Biochemist: A methionine on one strand of our target, a copper(I)-binding protein, meets both a loop and a helix of the starting minibinder.

The target is MQVKSLIGATAALFAMLGAGVHAAVQAAGPAGVQVSGCWVRTMPATLPSSAYFTIKNDADKPVSLKDVDAPAFGMVMMHRTQSNGSTSRMVHVDAVDVPAHGTLQFAPGGYHVMLEQPKSTLKVGTTIPLTLDFGAAGKLDVQCELRPASASAH

The binder starts as RRTRADLTEEERNPVDTPSDDELLRPIREAVLRGETDRAIALAEELRRTTDRPGAIAVVLLNFDGAA

The two are predicted to dock like this:
Amino acid sequence: MQVKSLIGATAALFAMLGAGVHAAVQAAGPAGVQVSGCWVRTMPATLPSSAYFTIKNDADKPVSLKDVDAPAFGMVMMHRTQSNGSTSRMVHVDAVDVPAHGTLQFAPGGYHVMLEQPKSTLKVGTTIPLTLDFGAAGKLDVQCELRPASASAH
Amino acid sequence: RRTRADLTEEERNPVDTPSDDELLRPIREAVLRGETDRAIALAEELRRTTDRPGAIAVVLLNFDGAA
Repeated sequence: MQVKSLIGATAALFAMLGAGVHAAVQAAGPAGVQVSGCWVRTMPATLPSSAYFTIKNDADKPVSLKDVDAPAFGMVMMHRTQSNGSTSRMVHVDAVDVPAHGTLQFAPGGYHVMLEQPKSTLKVGTTIPLTLDFGAAGKLDVQCELRPASASAH
Repeated sequence: RRTRADLTEEERNPVDTPSDDELLRPIREAVLRGETDRAIALAEELRRTTDRPGAIAVVLLNFDGAA
């Protein structure tokens, strides 16, 4: 039995086990729910920034996003935009429902997370953590890219 | 320190109406032209003196959605 052969087999086993351990991030949140594409439209400290992301619910039952926490900011709120051509408003939402097997986007002109009172200087090109609270279904932690104020979803 | 529970209705549900036009027109025009830096500079200046910070927020957060 050659030592080179044992080292090679052991390294392959660790790689496979390492890949399996990385799935632990998925176990921290509601089953079948994934959040992707999180980014922040970054504004100066005296103006509100906003966060956007996509929620995919692959579960057989609906889930409800009840709250969002962003430790980098002192005030965090969920809104949806309403417009009737002459009046625009942001309506505070207490919960955002995602149907079973559904997808919901937070995108400019729709739902957003308003972020105010940054606790430190925001640096475009870095990431900040958000925690998405689905109530009894659990919480998801995501990293959100800080983008320039001129940024769009695309 | 204020919490979300301390916010007024206007602070929780900010609105931009036609009656805000005199105050916000320069910012809205900059937004419509895609002049992001100008819109931000105008908004920062107005933010220091206005009693309508929510209306500024509505205009600014509707970038990309105002097309």

Structural biologist: That is the target's Met90. All structures here are computer models, and the binding effects are predicted from them, not measured.

Biochemist: In the binder, does valine 58 to leucine with phenylalanine 63 to glutamate weaken predicted binding?

Structural biologist: Yes, greatly. In the third helix, Leu58 adds contact with target Arg89, but Glu63 loses the ring's packing against target Arg41. Either mutation could be responsible.

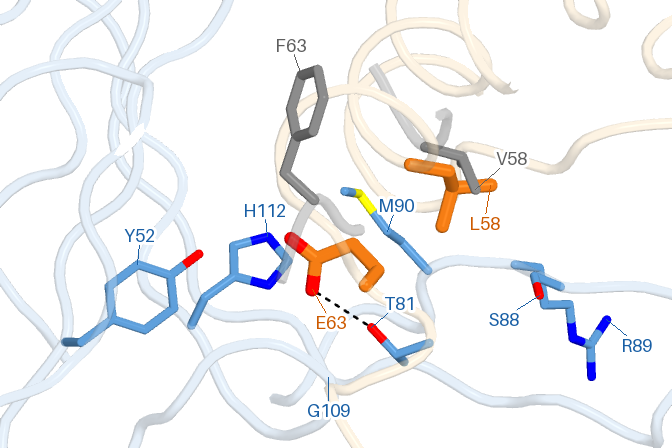
Valine 58 to leucine and phenylalanine 63 to glutamate, old side chains gray and new orange, with target residues including Arg89 and Met90 in blue. Only one of the repeated predictions is pictured each time, with dashes for its possible hydrogen bonds; the discussion ignores those that don't recur across predictions.

Biochemist: Isoleucine 40 to lysine: gain, loss, or wash?

Structural biologist: A large predicted loss. Ile40, in the second helix, rests against target Met43 and Pro44, and the variant cannot be placed reliably. That greasy patch probably disfavors a charge.

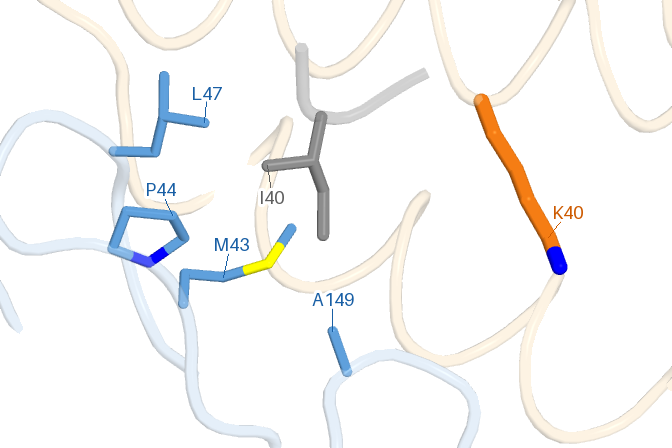
Isoleucine 40 to lysine, overlaid on the earlier pose beside target Met43 and Pro44.

Biochemist: Does proline 14 to isoleucine with threonine 17 to glutamine cost affinity?

Structural biologist: Yes, predicted affinity falls. The binder's loop loses Pro14's packing and backbone hydrogen bond with target Met90, while position 17 has little contact either way. Proline's rigidity may help shape the loop.

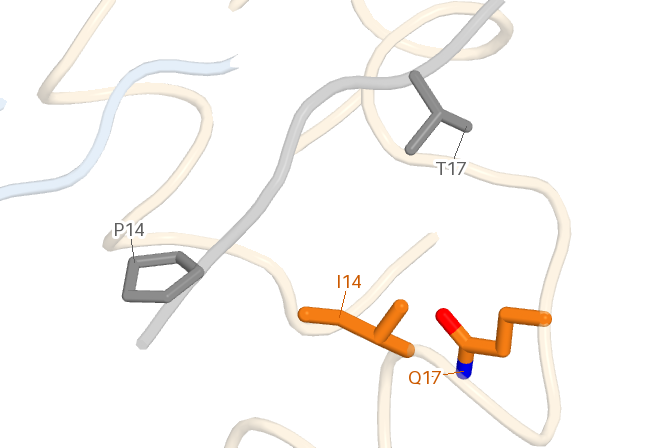
Proline 14 to isoleucine and threonine 17 to glutamine, with the old binder overlaid on the new pose.

Biochemist: Can arginine 12 to asparagine with asparagine 62 to glycine out-bind the best design so far?

Structural biologist: No, it is predicted to fall far short. Arg12's contacts with target His79 and His92 vanish, as does Asn62's glancing contact, and the binder shifts. Glycine might also loosen the third helix.

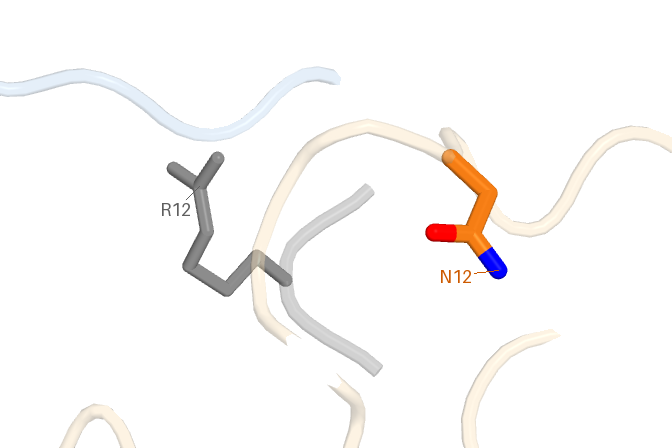
Arginine 12 to asparagine, with the old binder overlaid on the new pose.

Biochemist: Is modelled binding impaired by isoleucine 40 to phenylalanine with leucine 61 to alanine?

Structural biologist: Yes, severely, and no dependable pose emerges. Phenylalanine may crowd target Met43 and Pro44, while alanine probably cannot replace Leu61 against target Pro48, Met90 and Met114.

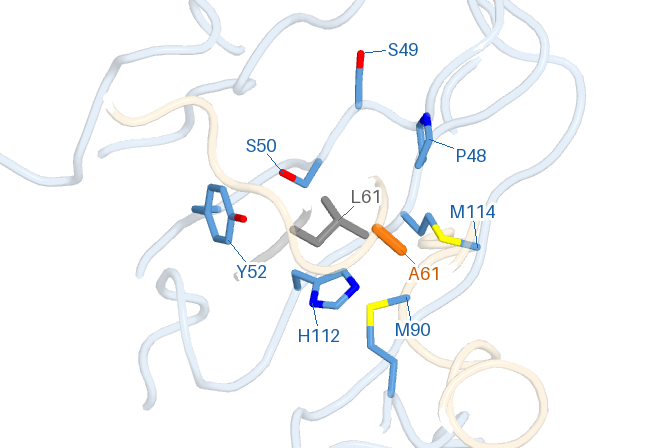
Leucine 61 to alanine, overlaid on the earlier pose near target Pro48, Met90 and Met114.

Biochemist: Does alanine 57 to histidine with leucine 60 to isoleucine weaken binding?

Structural biologist: No, it strengthens predicted binding, and both carry forward. Position 57 trades target Pro48 for Met114 and a hydrogen bond to Glu116. Position 60 moves from target Met43 and Leu47 into the patch around Pro48, Met90 and His112. The polar bond, the hydrophobic fit or both could help.

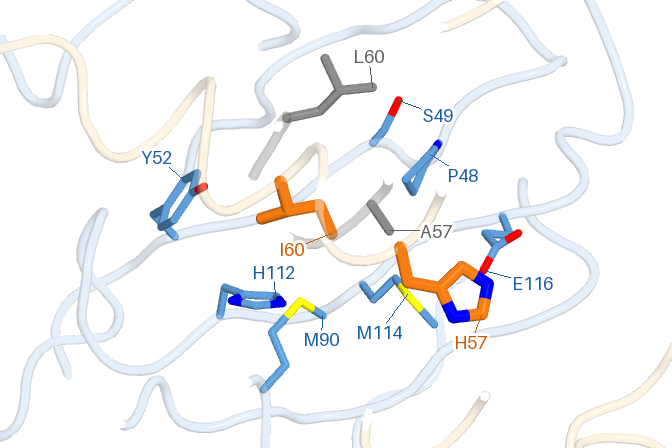
Alanine 57 to histidine and leucine 60 to isoleucine near target Met90, Met114 and Glu116.

Biochemist: A quick check on asparagine 13 to glutamate: gain, loss, or wash?

Structural biologist: A heavy loss, as computed. Asn13 hydrogen-bonds to the backbone of target His92, and the variant has no trustworthy placement. Glutamate's charge or extra length may not suit this loop position.

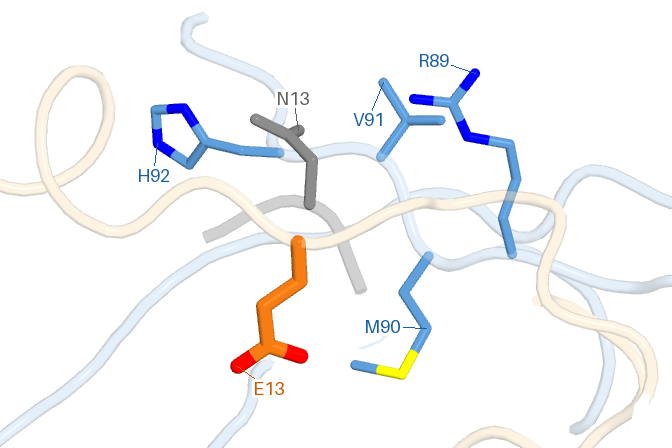
Asparagine 13 to glutamate, overlaid on the earlier pose near target Val91 and His92.

Biochemist: Does the arginine 1 to glutamine variant lose affinity?

Structural biologist: No, predicted affinity is preserved. Arg1 grazes target Gly74, whereas glutamine lies against target Gln117, to no evident benefit. Arginine stays.

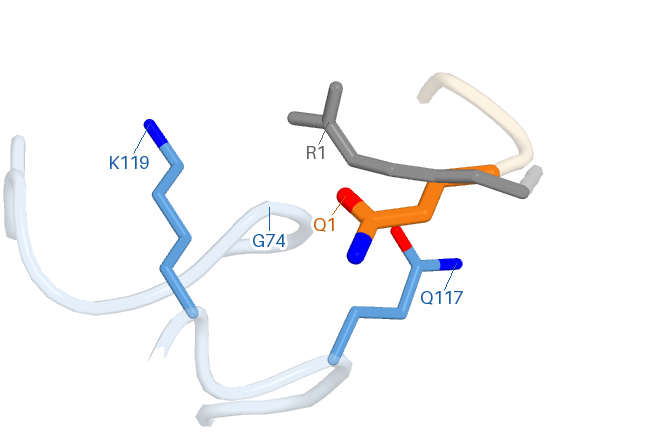
Arginine 1 to glutamine near target Gly74 and Gln117.

Biochemist: Can asparagine 62 to valine out-bind the best design so far?

Structural biologist: Yes, in the prediction, so it is kept. Neither residue holds a target contact, though valine may alter the binder's own packing. Elsewhere, binder Ser19 gains hydrogen bonds to target Ser88 while binder residues 12 to 14 lose theirs, so the contacts offer no clear explanation.

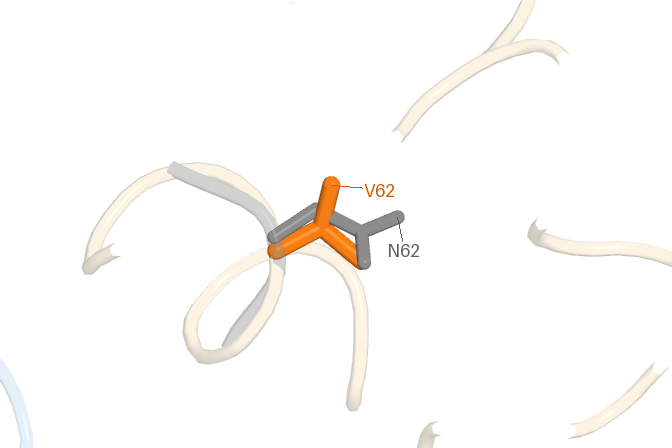
Asparagine 62 to valine, with no target residue close enough to draw.

Biochemist: Is binding impaired by aspartate 16 to isoleucine?

Structural biologist: No, it is predicted to hold. The loop exchanges a salt bridge to target Arg89 for a backbone hydrogen bond to target Ser88, which binder Ser19 releases. The trade seems even, and aspartate stays.

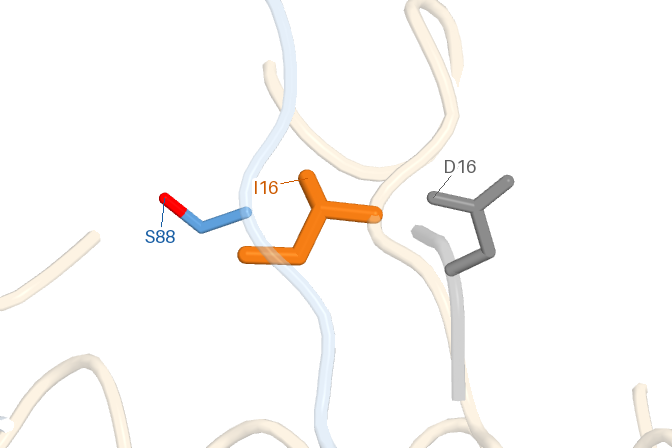
Aspartate 16 to isoleucine near target Ser88, with the old binder overlaid on the new pose.

Biochemist: Does glutamate 11 to leucine with aspartate 64 to glutamine weaken computed binding?

Structural biologist: Yes, sharply. Position 11 leaves target Met75, and the binder shifts. Neutral Gln64 loses aspartate's salt bridge to target Arg41 and hydrogen bond to target Tyr52. The charge plausibly matters, but the pair leaves that unproven.

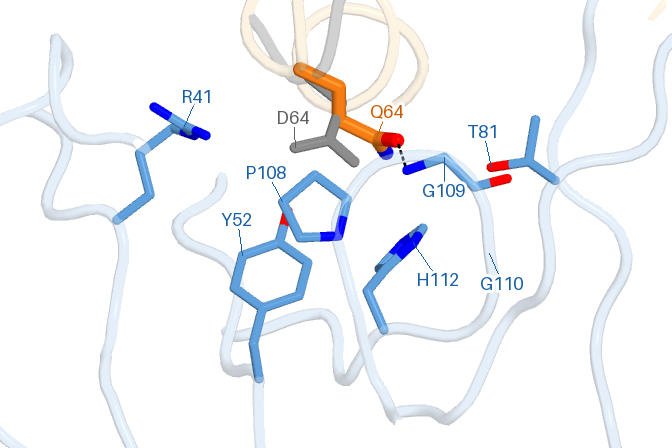
Aspartate 64 to glutamine near target Arg41, Tyr52 and Pro108.

Biochemist: Aspartate 16 to isoleucine with leucine 23 to alanine: gain, loss, or wash?

Structural biologist: A predicted wash, so neither is adopted. Ile16 again swaps target Arg89 for Ser88, and position 23, in the first helix, has no lasting target contact either way.

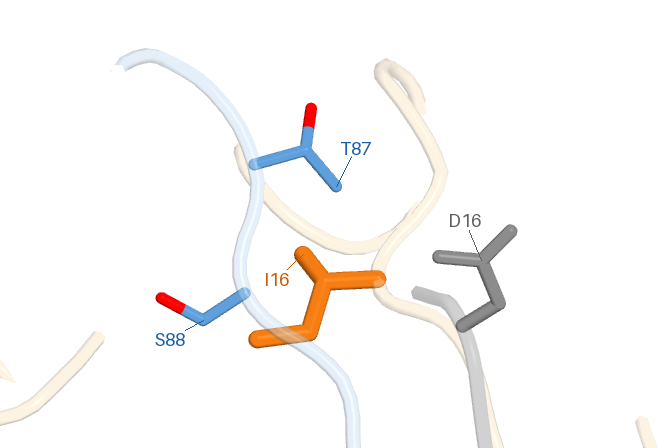
Aspartate 16 to isoleucine near target Thr87 and Ser88, with the old binder overlaid on the new pose.

Biochemist: Does aspartate 16 to isoleucine with aspartate 21 to phenylalanine cost affinity?

Structural biologist: No, expected affinity is about the same. Ile16 repeats its exchange, and position 21 goes from no stable contact to merely brushing target Ser86, probably burying little of the ring. The design stays unchanged.

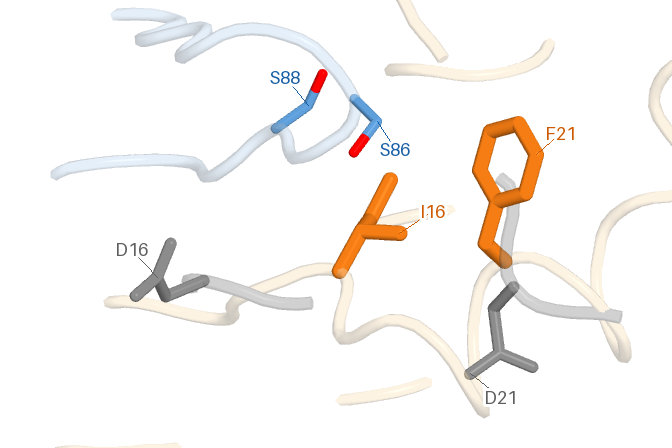
Aspartate 16 to isoleucine and aspartate 21 to phenylalanine near target Ser86 and Ser88, with the old binder overlaid.

Biochemist: Can aspartate 21 to phenylalanine with arginine 47 to alanine out-bind the best design so far?

Structural biologist: No, it is a predicted tie and is set aside. Phe21 finds no partner, and Ala47 gives up arginine's hydrogen bond to the backbone of target Thr46, which appears dispensable.

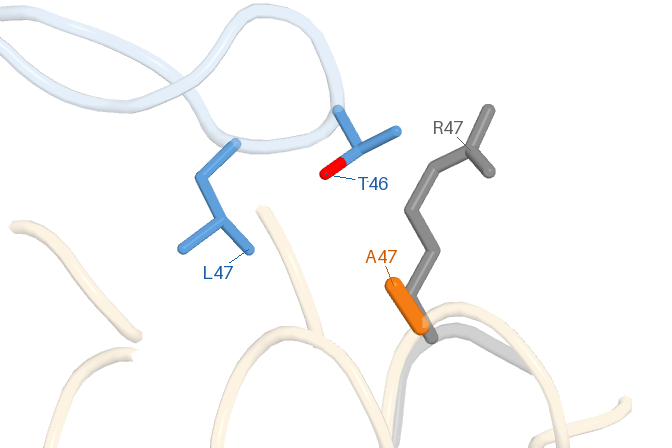
Arginine 47 to alanine near target Thr46 and Leu47.

Biochemist: Is binding impaired by aspartate 16 to isoleucine with valine 58 to glycine?

Structural biologist: Not at all; predicted binding is enhanced, and both are kept. Ile16 pairs with target Ser88, and glycine removes Val58's faint contact with target Met90. Since Ile16 alone ties, Gly58 seems to make the difference, at least alongside it. It may let the helix settle, though the contacts do not establish why.

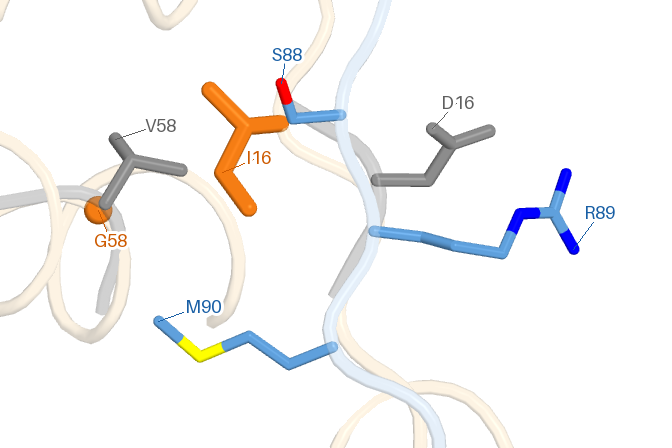
Aspartate 16 to isoleucine and valine 58 to glycine near target Ser88, Arg89 and Met90, with the old binder overlaid.

Biochemist: Does alanine 43 to methionine with isoleucine 60 to tyrosine weaken modelled binding?

Structural biologist: Yes, by a lot. Position 43 still touches target Leu47. Tyr60 adds contacts, including a hydrogen bond to the backbone of target Ser49, but binder His57 and Phe63 lose their bonds to target Glu116 and Arg41, respectively. Extra bulk at either position may displace them.

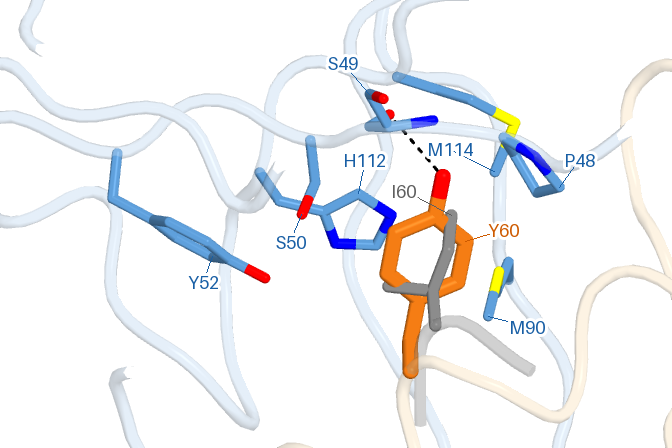
Isoleucine 60 to tyrosine near target Ser49, Met90 and His112.

Biochemist: Proline 18 to alanine with arginine 47 to alanine: gain, loss, or wash?

Structural biologist: A wash in the prediction, and neither is kept. Pro18's packing against target Thr87 and Arg47's bond to target Thr46 both go, apparently at little cost.

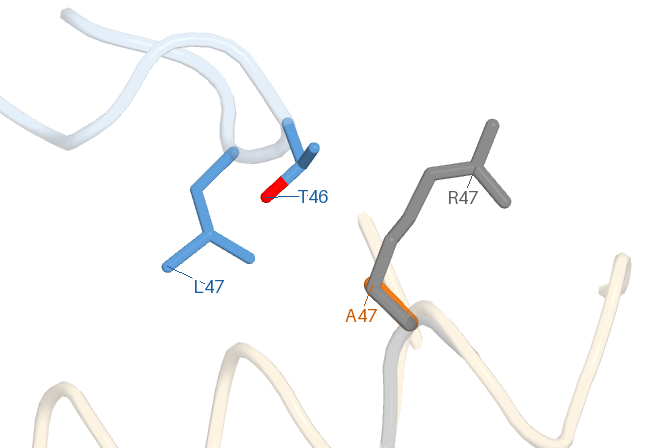
Arginine 47 to alanine beside target Thr46 and Leu47.

Biochemist: Which design is best overall?

Structural biologist: The one combining aspartate 16 to isoleucine, alanine 57 to histidine, valine 58 to glycine, leucine 60 to isoleucine and asparagine 62 to valine. It is predicted to bind far better than the start, with a confidently modelled interface.

Its sequence is RRTRADLTEEERNPVITPSDDELLRPIREAVLRGETDRAIALAEELRRTTDRPGAIHGVILVFDGAA

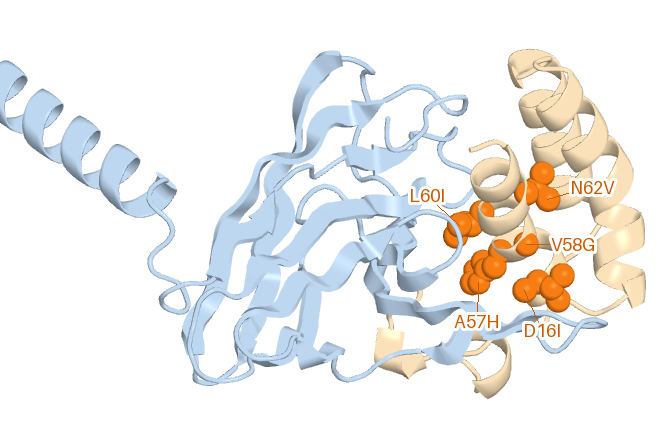
The final complex, target pale blue and binder pale orange, with side chains that differ from the start as orange spheres.

Biochemist: So what does this target want from a binder?

Structural biologist: The predictions favor medium-sized hydrophobic side chains, the binder's Ile60 and Leu61, against target Met90. Polar partners flank them: binder His57 for target Glu116, and binder Asp64 for target Arg41 and Tyr52. In that same helix they favor Phe63 against the target, with glycine at 58 and valine at 62 for less certain reasons. The binder's Ile40 supplies nonpolar cover for target Pro44, while its loop follows the target's strand through Asn13, Pro14 and the backbone of residue 16.

They argue against lysine at binder position 40 and glutamate at 13. Less firmly, because the mutations come in pairs, they discourage enlarging 40, 43, 58 or 60, shrinking 61, or replacing Arg12, Pro14, Phe63 or Asp64.